# Designing a helical minibinder against a DUF5643 protein

The target was a DUF5643 domain-containing protein from Paenibacillaceae.

Target sequence: MRYGSREIMDVVLKDVKTGEPVVYLESLTTSTLEFAGSTVYARGGKGHPRLIGWDSDKDITMKMEDALISKESLAVLTGSKFNKSAKIVHKKEVVEVSADSKITLSKAPLTNQKYYFYKTSDETSLNEKLNVTIAATPVKEEIDLSAVTGIKAGDKVIADYYYTASASTQSMTIASDLFPGTYKLEGTTFWRNEDGKDVEALYTIPKLKIQPNFSIGMASSGEPQPFTFTADVLKDRKSTAMVVIDLLEEE

Starting binder sequence: SHDLHEAKELILDLNEARRARPDDPATDANLDAMERALDLLQRVAKNPTKLQRRFIKMFRRSLIFVVRRYYRAGPDPRTRRVIRGLEALQ

In silico complex, binder last:
């Protein structure tokens, strides 16, 4: 039997050893705690800022949906990190043939990587393949097409090539041998206490393991990119507390 | 306040309801719910406590996201009006 508690919550994930914040998740639309087995009812009263912790040898999971992915949240979800380095990266662009049978690419193409050039009638169709050879030295953005047959000034060309992006490029690799870590969670949400008053509710989960499954939503327009993930609530070695909820009462 | 509790529950209900109708979530009931959530937040925003102001910001952000992401299938003027009202909310 499963029971759930759902909230709109601001969350920080912290390193379990140092306590340092790793990521703030302050765009959460929902946070759901699910219990398998017995239901533990929260109990509050005046002057009682903490109700109960859940004791479960069973599964307590937390499902979270956040509106805004970040480098930090993605690193947490993948068990990876962003690194700065120069990278060989792909570029596709459409360029126009000049009066002197040249095209100018936005980047200097690598000649030790594959490259392709096609005439295009609509900027997406791969019409006629062009037999282009890029001089290995000097490598530059301007490509001379005077030896290429089948082109004229004003023709549009799809250039598909690789170049070296700057050393400031940040890259993350999602790898089969990297998994999400374990964190401390602290969350804040809104409750109504037994007296009908609005109170801040603090959730503390001392040990939370991110499941290696997550989803990133795709929008057809420039809307926010949501993501969802599930985490297992673990038993802390120092206590039996798995989830602590404190209702902050005012004097 | 009862208004903040109801607004929170309406937002959570809207996020669940879109899962039941992923292709056409903007039923009259769901449109009524988002308009009511906006009305409740606007009522609390007239004279909010410090704590209420913080939760108005939190719920506004969540409701804007839910409506924009899941309830804008097609050009429904009620959803646009709700978004505009939420964006104007302090």
């Amino acid at each position: 039997m499963r029971y759930g508690s759902r909230e709109i919550m601001d969350v920080v994930l912290k390193d379990v050893k140092t306590g340092e914040p790793v990521v703030y998740l302050e765009s959460l639309t929902t946070s759901t705690l699910e219990f398998a087995g017995s239901t533990v009812y929260a109990r509050g009263g005046k002057g009682h800022p903490r109700l109960i912790g859940w004791d479960s040898d069973k599964d307590i999971t937390m499902k979270m949906e956040d509106a805004l992915i970040s480098k930090e949240s993605l690193a947490v979800l993948t068990g990876s990190k962003f690194n700065k380095s120069a990278k060989i990266v792909h570029k596709k662009e459409v360029v126009e043939v000049s009066a002197d049978s040249k095209i100018t690419l936005s980047k200097a193409p690598l000649t030790n990587q594959k490259y392709y050039f096609y005439k295009t009638s609509d900027e997406t169709s791969l019409n006629e393949k062009l037999n282009v050879t890029i001089a290995a030295t000097p490598v530059k953005e301007e490509i001379d097409l005077s030896a290429v047959t089948g082109i004229k000034a004003g023709d549009k060309v799809i250039a598909d090539y690789y170049y070296t992006a700057s050393a400031s490029t940040q890259s993350m690799t999602i790898a089969s041998d990297l998994f999400p870590g374990t964190y401390k969670l602290e969350g804040t949400t809104f409750w109504r206490n037994e007296d009908g008053k609005d109170v801040e509710a603090l959730y503390t989960i001392p040990k939370l393991k991110i499941q290696p499954n997550f989803s990133i939503g795709m929008a057809s327009s420039g809307e926010p990119q949501p993501f969802t993930f599930t985490a297992d609530v673990l038993k802390d070695r120092k206590s039996t507390a798995m989830v602590v909820i404190d209702l902050l009462e005012e004097e | 306040s009862h208004d903040l509790h109801e607004a929170k529950e309406l937002i959570l209900d809207l996020n669940e309801a879109r899962r039941a109708r992923p292709d056409d979530p903007a039923t009259d009931a769901n449109l009524d719910a988002m308009e009511r959530a906006l009305d409740l937040l606007q009522r609390v925003a007239k004279n909010p406590t410090k704590l209420q102001r913080r939760f108005i910001k939190m719920f506004r952000r969540s409701l804007i996201f839910v409506v924009r992401r899941y309830y804008r299938a097609g050009p429904d003027p009620r959803t646009r009006r709700v978004i505009r009202g939420l964006e104007a909310l302090q």

Every structure and every effect on binding described here came from computational prediction, and none was measured.

## The first half of helix 3

Round 1 introduced K57G into the starting design, which served as the template, and predicted binding was unchanged. The binder's Lys57, in helix 3, had no consistent contact with the target, and neither did the glycine. Glycine usually makes a helix less stable, but no such cost showed here. The template kept its lysine.

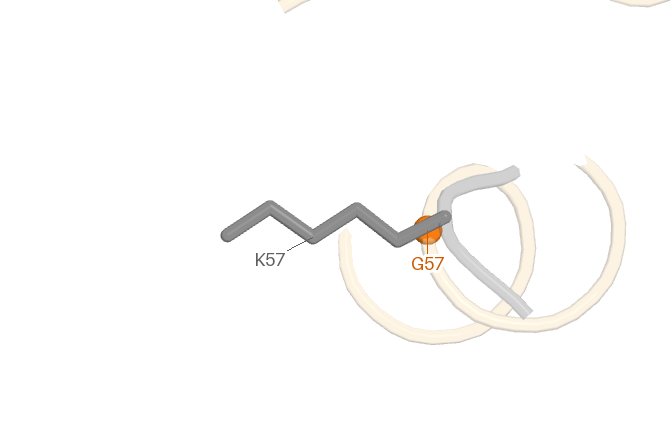
The binder's K57G site, with no target residue near enough to draw; close-ups show the old side chain in gray, the new one in orange and target residues in blue. Only one of the repeated predictions is pictured each time, with dashes for its possible hydrogen bonds; the discussion ignores those that don't recur across predictions.

Round 2 tested Q52L, which ranked level with the template. The binder's Gln52 had formed a hydrogen bond with the target's Asp198, whereas leucine, with no polar group on its side chain, only grazed that residue. Elsewhere the binder's Asn15 switched its hydrogen bond from the target's Glu65 to Asp66, among other shifts. The bond to Asp198 therefore looked dispensable in this design, though the mutation was not kept.

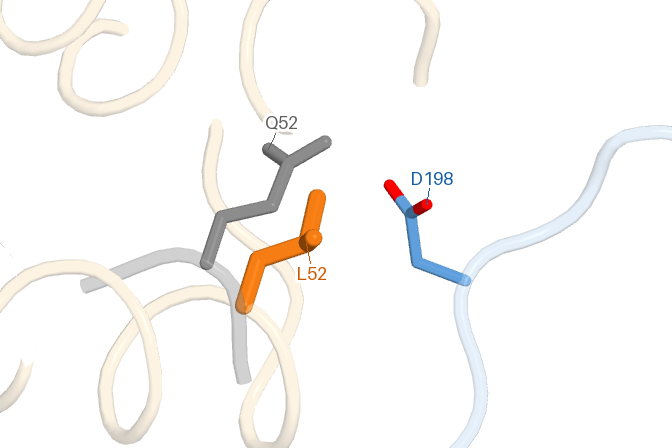
Q52L on the binder, beside the target's Asp198.

## The surface around the target's Ile8

In round 3, M58L was predicted to destabilize the complex. The binder's Met58, in helix 3, had rested against the target's Ile8 and Asp10, and leucine touched Ile8 and Met9 instead. Both side chains are hydrophobic and similar in size, but methionine is unbranched and flexible. It probably followed this surface more closely than the forked leucine could. Met58 stayed.

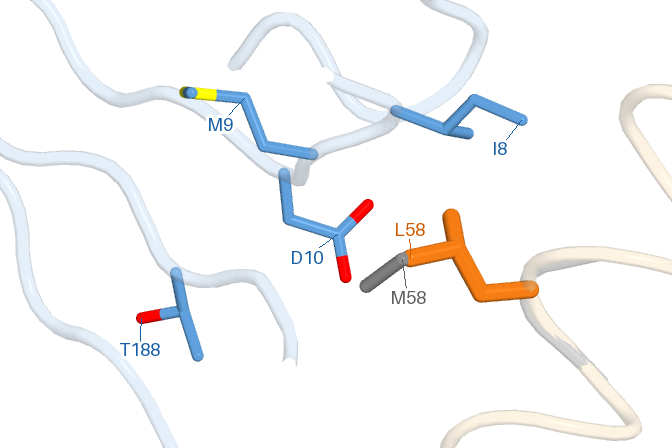
M58L on the binder, with the target's Ile8, Met9, Asp10 and Thr188.

K8R, in round 4, scored below the template. The binder's Lys8, in helix 1, formed a salt bridge with the target's Glu7, lay against Ile8 and donated a hydrogen bond to the backbone of Phe190. Arginine retained all of this and also packed against Phe190, so the contacts did not explain the loss. Its broad guanidinium group may have fitted less comfortably than lysine's compact amine, and the mutation was dropped.

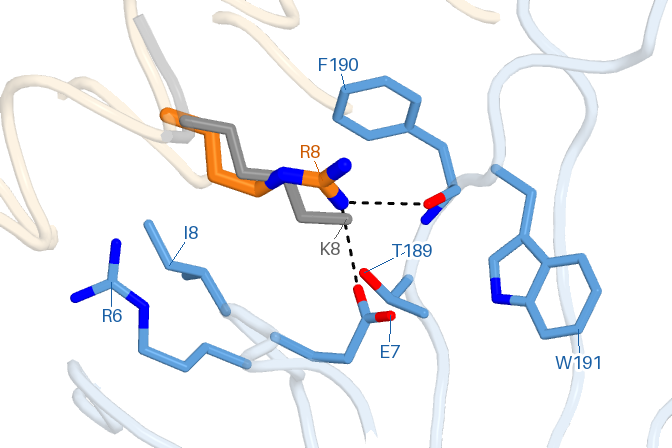
K8R on the binder, among target residues including Glu7, Ile8 and Phe190.

Round 5 combined L12A+R54Q, and predicted binding was reduced. In helix 1, the binder's Leu12 had spanned the target's Arg6, Ile8 and Thr30, while the short alanine reached only Arg6. In helix 3, the binder's Arg54 had formed a salt bridge with the target's Glu200, which neutral glutamine merely brushed. The neighboring Phe55 also lost touch with Glu200. Either the lost packing or the lost charge pair could have been responsible, and neither mutation was carried forward.

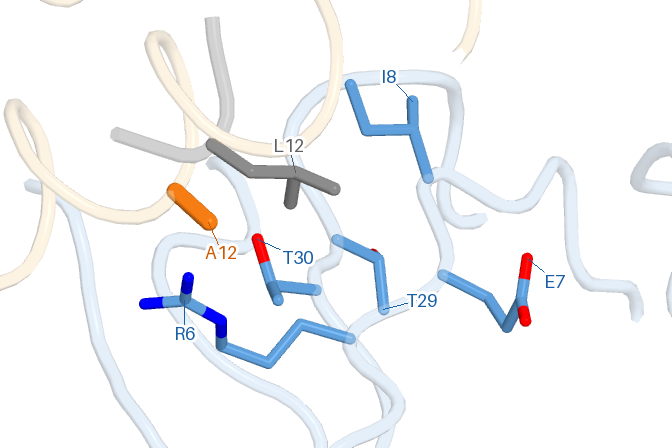
L12A on the binder, with the target's Arg6, Glu7, Ile8, Thr29 and Thr30.

## The flanks of the hydrophobic patch

With L51I, round 6 left predicted binding where it was. The binder's Leu51, early in helix 3, lay against the target's Asp198 and Val199, and isoleucine did the same. This site seemed indifferent to where a hydrophobic side chain of that size branched. The template retained leucine.

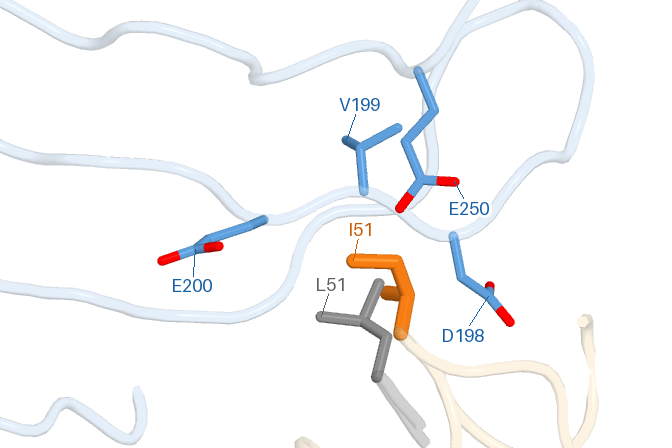
L51I on the binder, near the target's Asp198, Val199 and Glu200.

Round 7 brought L12P+E16Y, and the pair ranked lower than the template. Proline at binder position 12 touched the target's Ile8 but gave up Arg6 and Thr30. The binder's Glu16 had only skimmed Arg6, and tyrosine found no lasting partner. Salt bridges from the binder's Glu9 to the target's Arg6, and from its Arg18 to the target's Glu65, also disappeared. Proline lacks the backbone NH that a helix relies on, so a distorted helix 1 was a plausible cause, though the tyrosine could not be excluded. Both mutations were discarded.

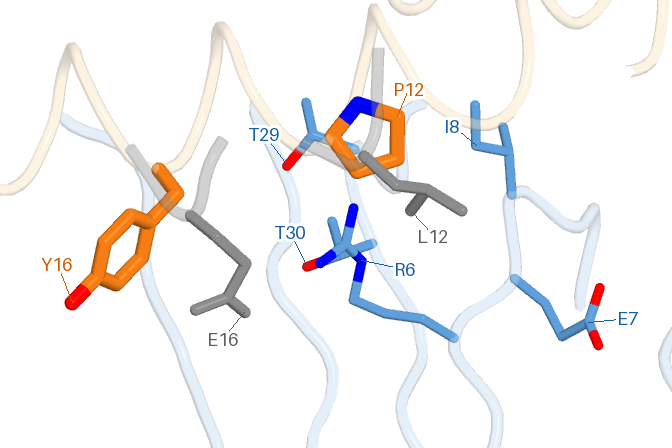
L12P+E16Y on the binder, facing target residues including Arg6, Ile8 and Thr30.

In round 8, S62G scored about the same as the template. The binder's Ser62, midway along helix 3, had touched the target's Ile8, while glycine made only a glancing contact with Leu28. The binder's Lys8 also lost its hydrogen bond to the target's Phe190 backbone. In this pose the serine apparently contributed little, but removing it gained nothing, so it remained.

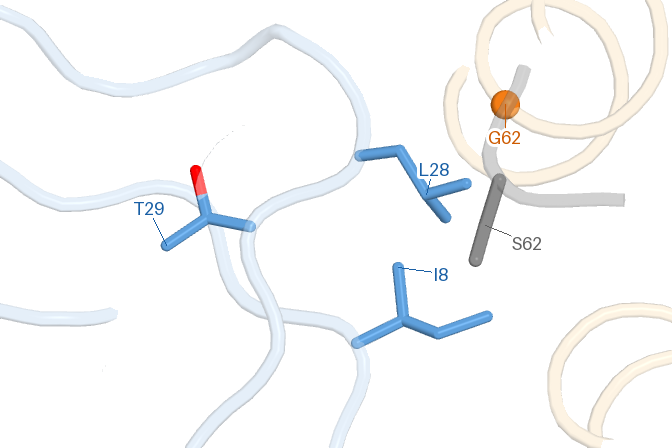
S62G on the binder, with the target's Ile8, Leu28 and Thr29.

## The rim of the interface

Round 9 tried F65A, which was predicted to stabilize the complex. The binder's Phe65, in helix 3, had pressed against the target's Thr29, Ala67, Pro224 and Pro226, whereas alanine hardly reached Thr29 and Ala67. The binder's Asn15 and Arg18 lost their polar links to the target's Glu65. In exchange, the binder's Met58 moved from the target's Asp10 to Met9, and its Arg61 gained a hydrogen bond to the Met9 backbone.

One reading was that the bulky ring had propped helix 3 away from the target, and that alanine, which suits helices well, let it settle. A side chain can touch many residues and still hinder the overall fit. The F65A design became the template.

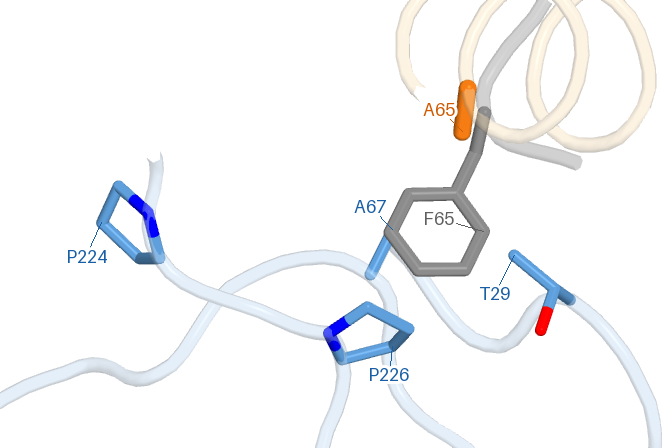
F65A on the binder, beside the target's Thr29, Ala67, Pro224 and Pro226.

Predicted binding was weaker with Q52R in round 10. At binder position 52, arginine turned glutamine's hydrogen bond with the target's Asp198 into a salt bridge. Further along the helix, however, the binder's Arg61 lost its hydrogen bonds to the backbone of the target's Met9 and Leu28, along with its packing against Ser27. Since leucine had been tolerated at position 52, the Asp198 contact probably offered little to gain, and the longer arginine may have pulled the helix out of place. Gln52 was retained.

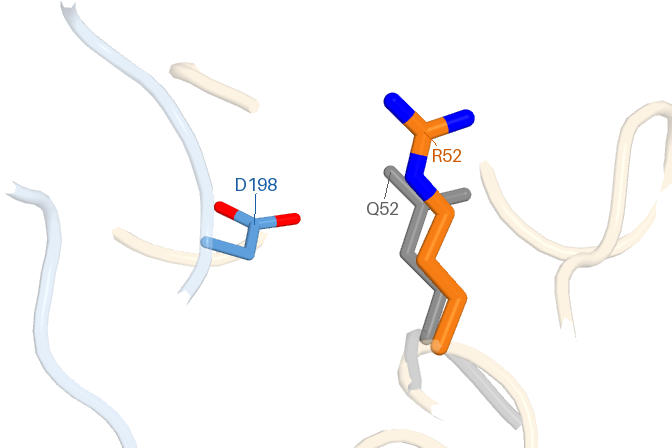
Q52R on the binder, next to the target's Asp198.

Round 11 paired H5S+Q42R, and predicted binding improved. The binder's His5, in helix 1, lay against the target's Arg192 in this template, and the smaller serine came only lightly into contact with Phe190 and Arg192. The binder's Lys8 gained packing against Phe190, while its Leu51 drew away from the target's Asp198. Binder position 42, in helix 2, had no stable contact with the target as either glutamine or arginine. Serine may have made room for helix 1, or arginine may have acted through the binder's fold or charge, but the two were never tested apart. Both entered the template.

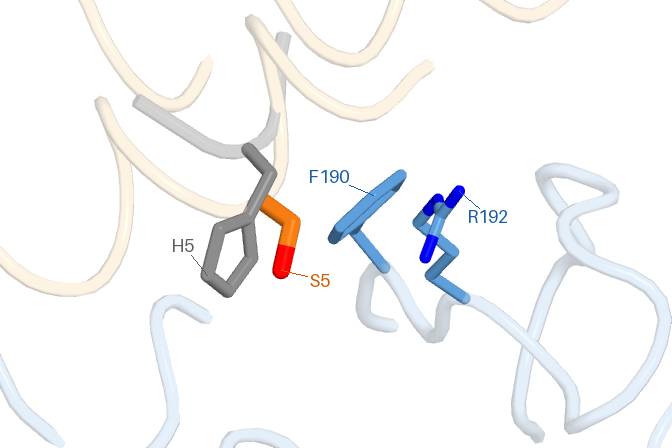
H5S on the binder, with the target's Phe190 and Arg192.

## Beside the target's Thr29 and Thr30

S62A, in round 12, ranked below the new template. By now the binder's Ser62 touched the target's Ile8 and Thr29 and formed a hydrogen bond with the Thr29 backbone. Alanine, lacking the hydroxyl, kept only the Ile8 contact. The binder's Met58 and Arg61 both let go of the target's Met9, while its Asn15 and Arg18 regained their links to the target's Glu65, much as in the starting pose.

Glycine had cost nothing here in round 8, but that template lacked the Thr29 hydrogen bond. The hydroxyl seemed to matter only once the helix was placed to use it, and Ser62 was kept.

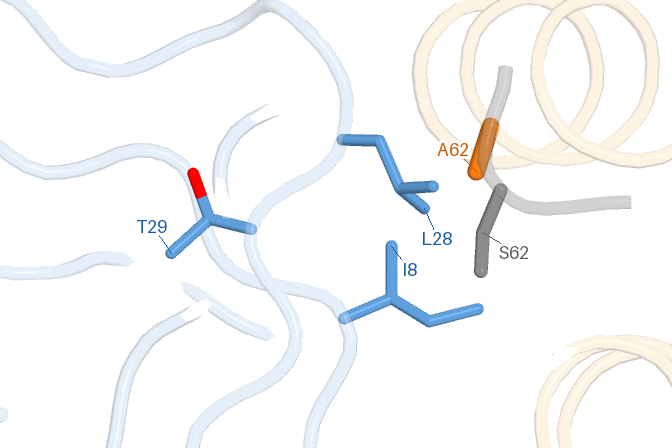
S62A on the binder, with the target's Ile8, Leu28 and Thr29.

Round 13 made N15H, with no appreciable change in predicted binding. The binder's Asn15, in helix 1, by then sat just within reach of the target's Thr29, Thr30 and Glu65. The larger histidine ring packed against both threonines, and the binder's Glu16 gained packing against the target's Arg6. The added contact brought no evident benefit, so the template stood.

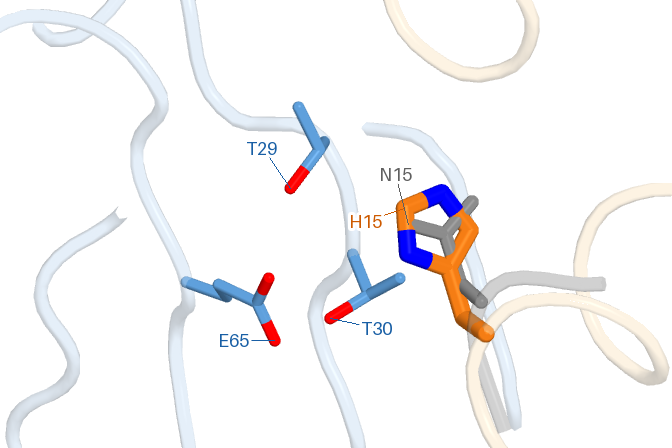
N15H on the binder, near the target's Thr29, Thr30 and Glu65.

## The middle of the interface

In round 14, L12W+F55Y scored far below the template. The binder's Leu12 had covered the target's Arg6, Ile8 and Thr30, and its Phe55 had nestled against Thr189, Phe190 and Val199. The variant could not be placed reliably on the target, so its contacts were unknown. Tryptophan is much larger than leucine, and tyrosine adds a hydroxyl that needs space and a polar partner. Either might have disrupted the fit, and both were rejected.

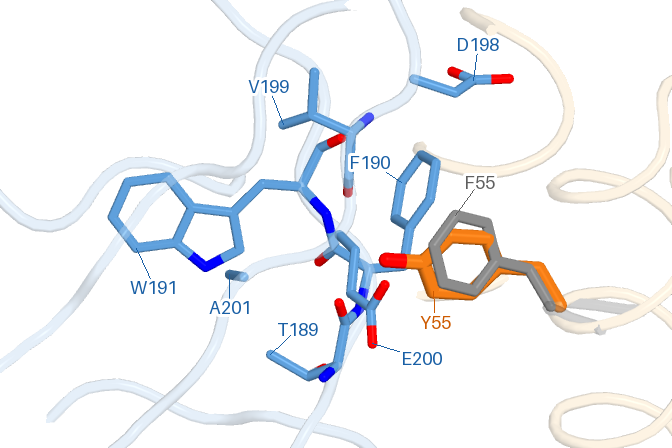
F55Y, with the variant laid onto the earlier design's pose, beside target residues including Thr189, Phe190 and Val199.

Round 15 tested F55S alone, and predicted binding was much weaker. At binder position 55, serine still touched the target's Phe190 but lost Thr189 and Val199. The binder's Lys8 no longer packed against Phe190, and its Arg61 lost the hydrogen bond to the target's Met9 backbone. A small polar side chain probably left a hydrophobic space unfilled. Unlike the ring at binder position 65, this one appeared to anchor the interface, and it stayed.

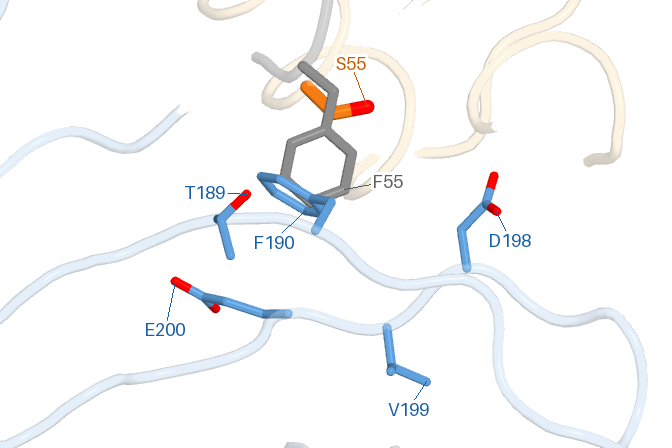
F55S on the binder, with the target's Thr189, Phe190, Asp198, Val199 and Glu200.

M58Y, in round 16, was predicted to destabilize the complex severely. Where the binder's Met58 had lain against the target's Ile8 and Met9, tyrosine packed against Asp10 and formed a hydrogen bond with it. The binder's Ser1 lost its backbone hydrogen bond to the target's Asp198, its Phe55 left Val199, and its Arg61 lost the Met9 backbone. Together with the leucine result, this suggested that the site suited a slender, flexible chain better than a branch or a rigid ring. The template kept Met58.

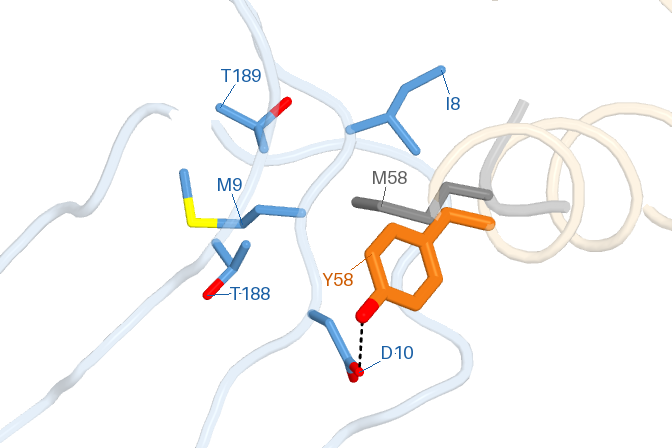
M58Y on the binder, among target residues including Ile8, Met9 and Asp10.

## The whole interface

The best design carried H5S+Q42R+F65A. It ranked far higher than the starting design, and its interface was predicted with confidence.

Final binder sequence: SHDLSEAKELILDLNEARRARPDDPATDANLDAMERALDLLRRVAKNPTKLQRRFIKMFRRSLIAVVRRYYRAGPDPRTRRVIRGLEALQ

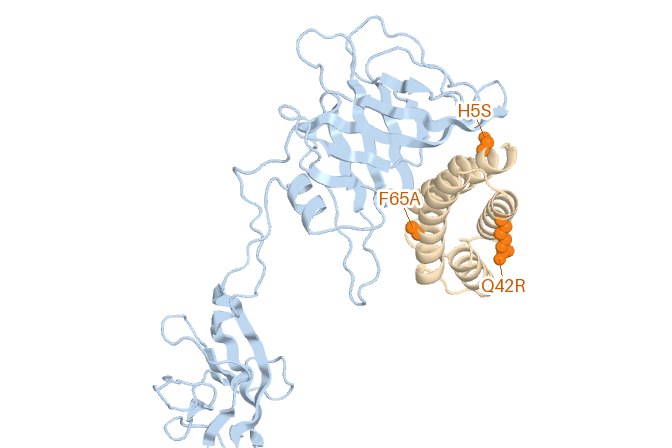
The whole final complex, with the target in pale blue, the binder in pale orange and the side chains that differ from the start as orange spheres.

The predictions favored a binder that covered the target's Ile8 and Phe190 with well-fitted hydrophobic side chains from helices 1 and 3. The clearest preferences were for phenylalanine at binder position 55 and flexible methionine at 58. The binder's Leu4, Ile11, Leu12 and Phe59 completed this patch, although Leu12 was changed only in paired mutations and the others were untested.

Around that patch, the predictions favored lysine over arginine at binder position 8, and serine at 62 once it could reach the target's Thr29 backbone. The binder's Arg61 was never mutated, but its hydrogen bond to the target's Met9 backbone appeared with F65A and vanished in several lower-ranked variants. Complementary charges lined the modelled interface: the binder's Glu9, Asp13 and Glu16 met the target's Arg6, and its arginines met the target's Asp10, Glu65, Glu200 and Glu223.

At the rim, the predictions favored a small side chain at binder position 65, and possibly at 5, while positions 15, 51 and 57 tolerated the substitutions tried. They argued against a small polar residue at 55, a branched or aromatic one at 58, arginine at 52 and probably proline within helix 1. Above all, they disfavored gaining a local hydrogen bond or salt bridge at the expense of how the helices sat on the target.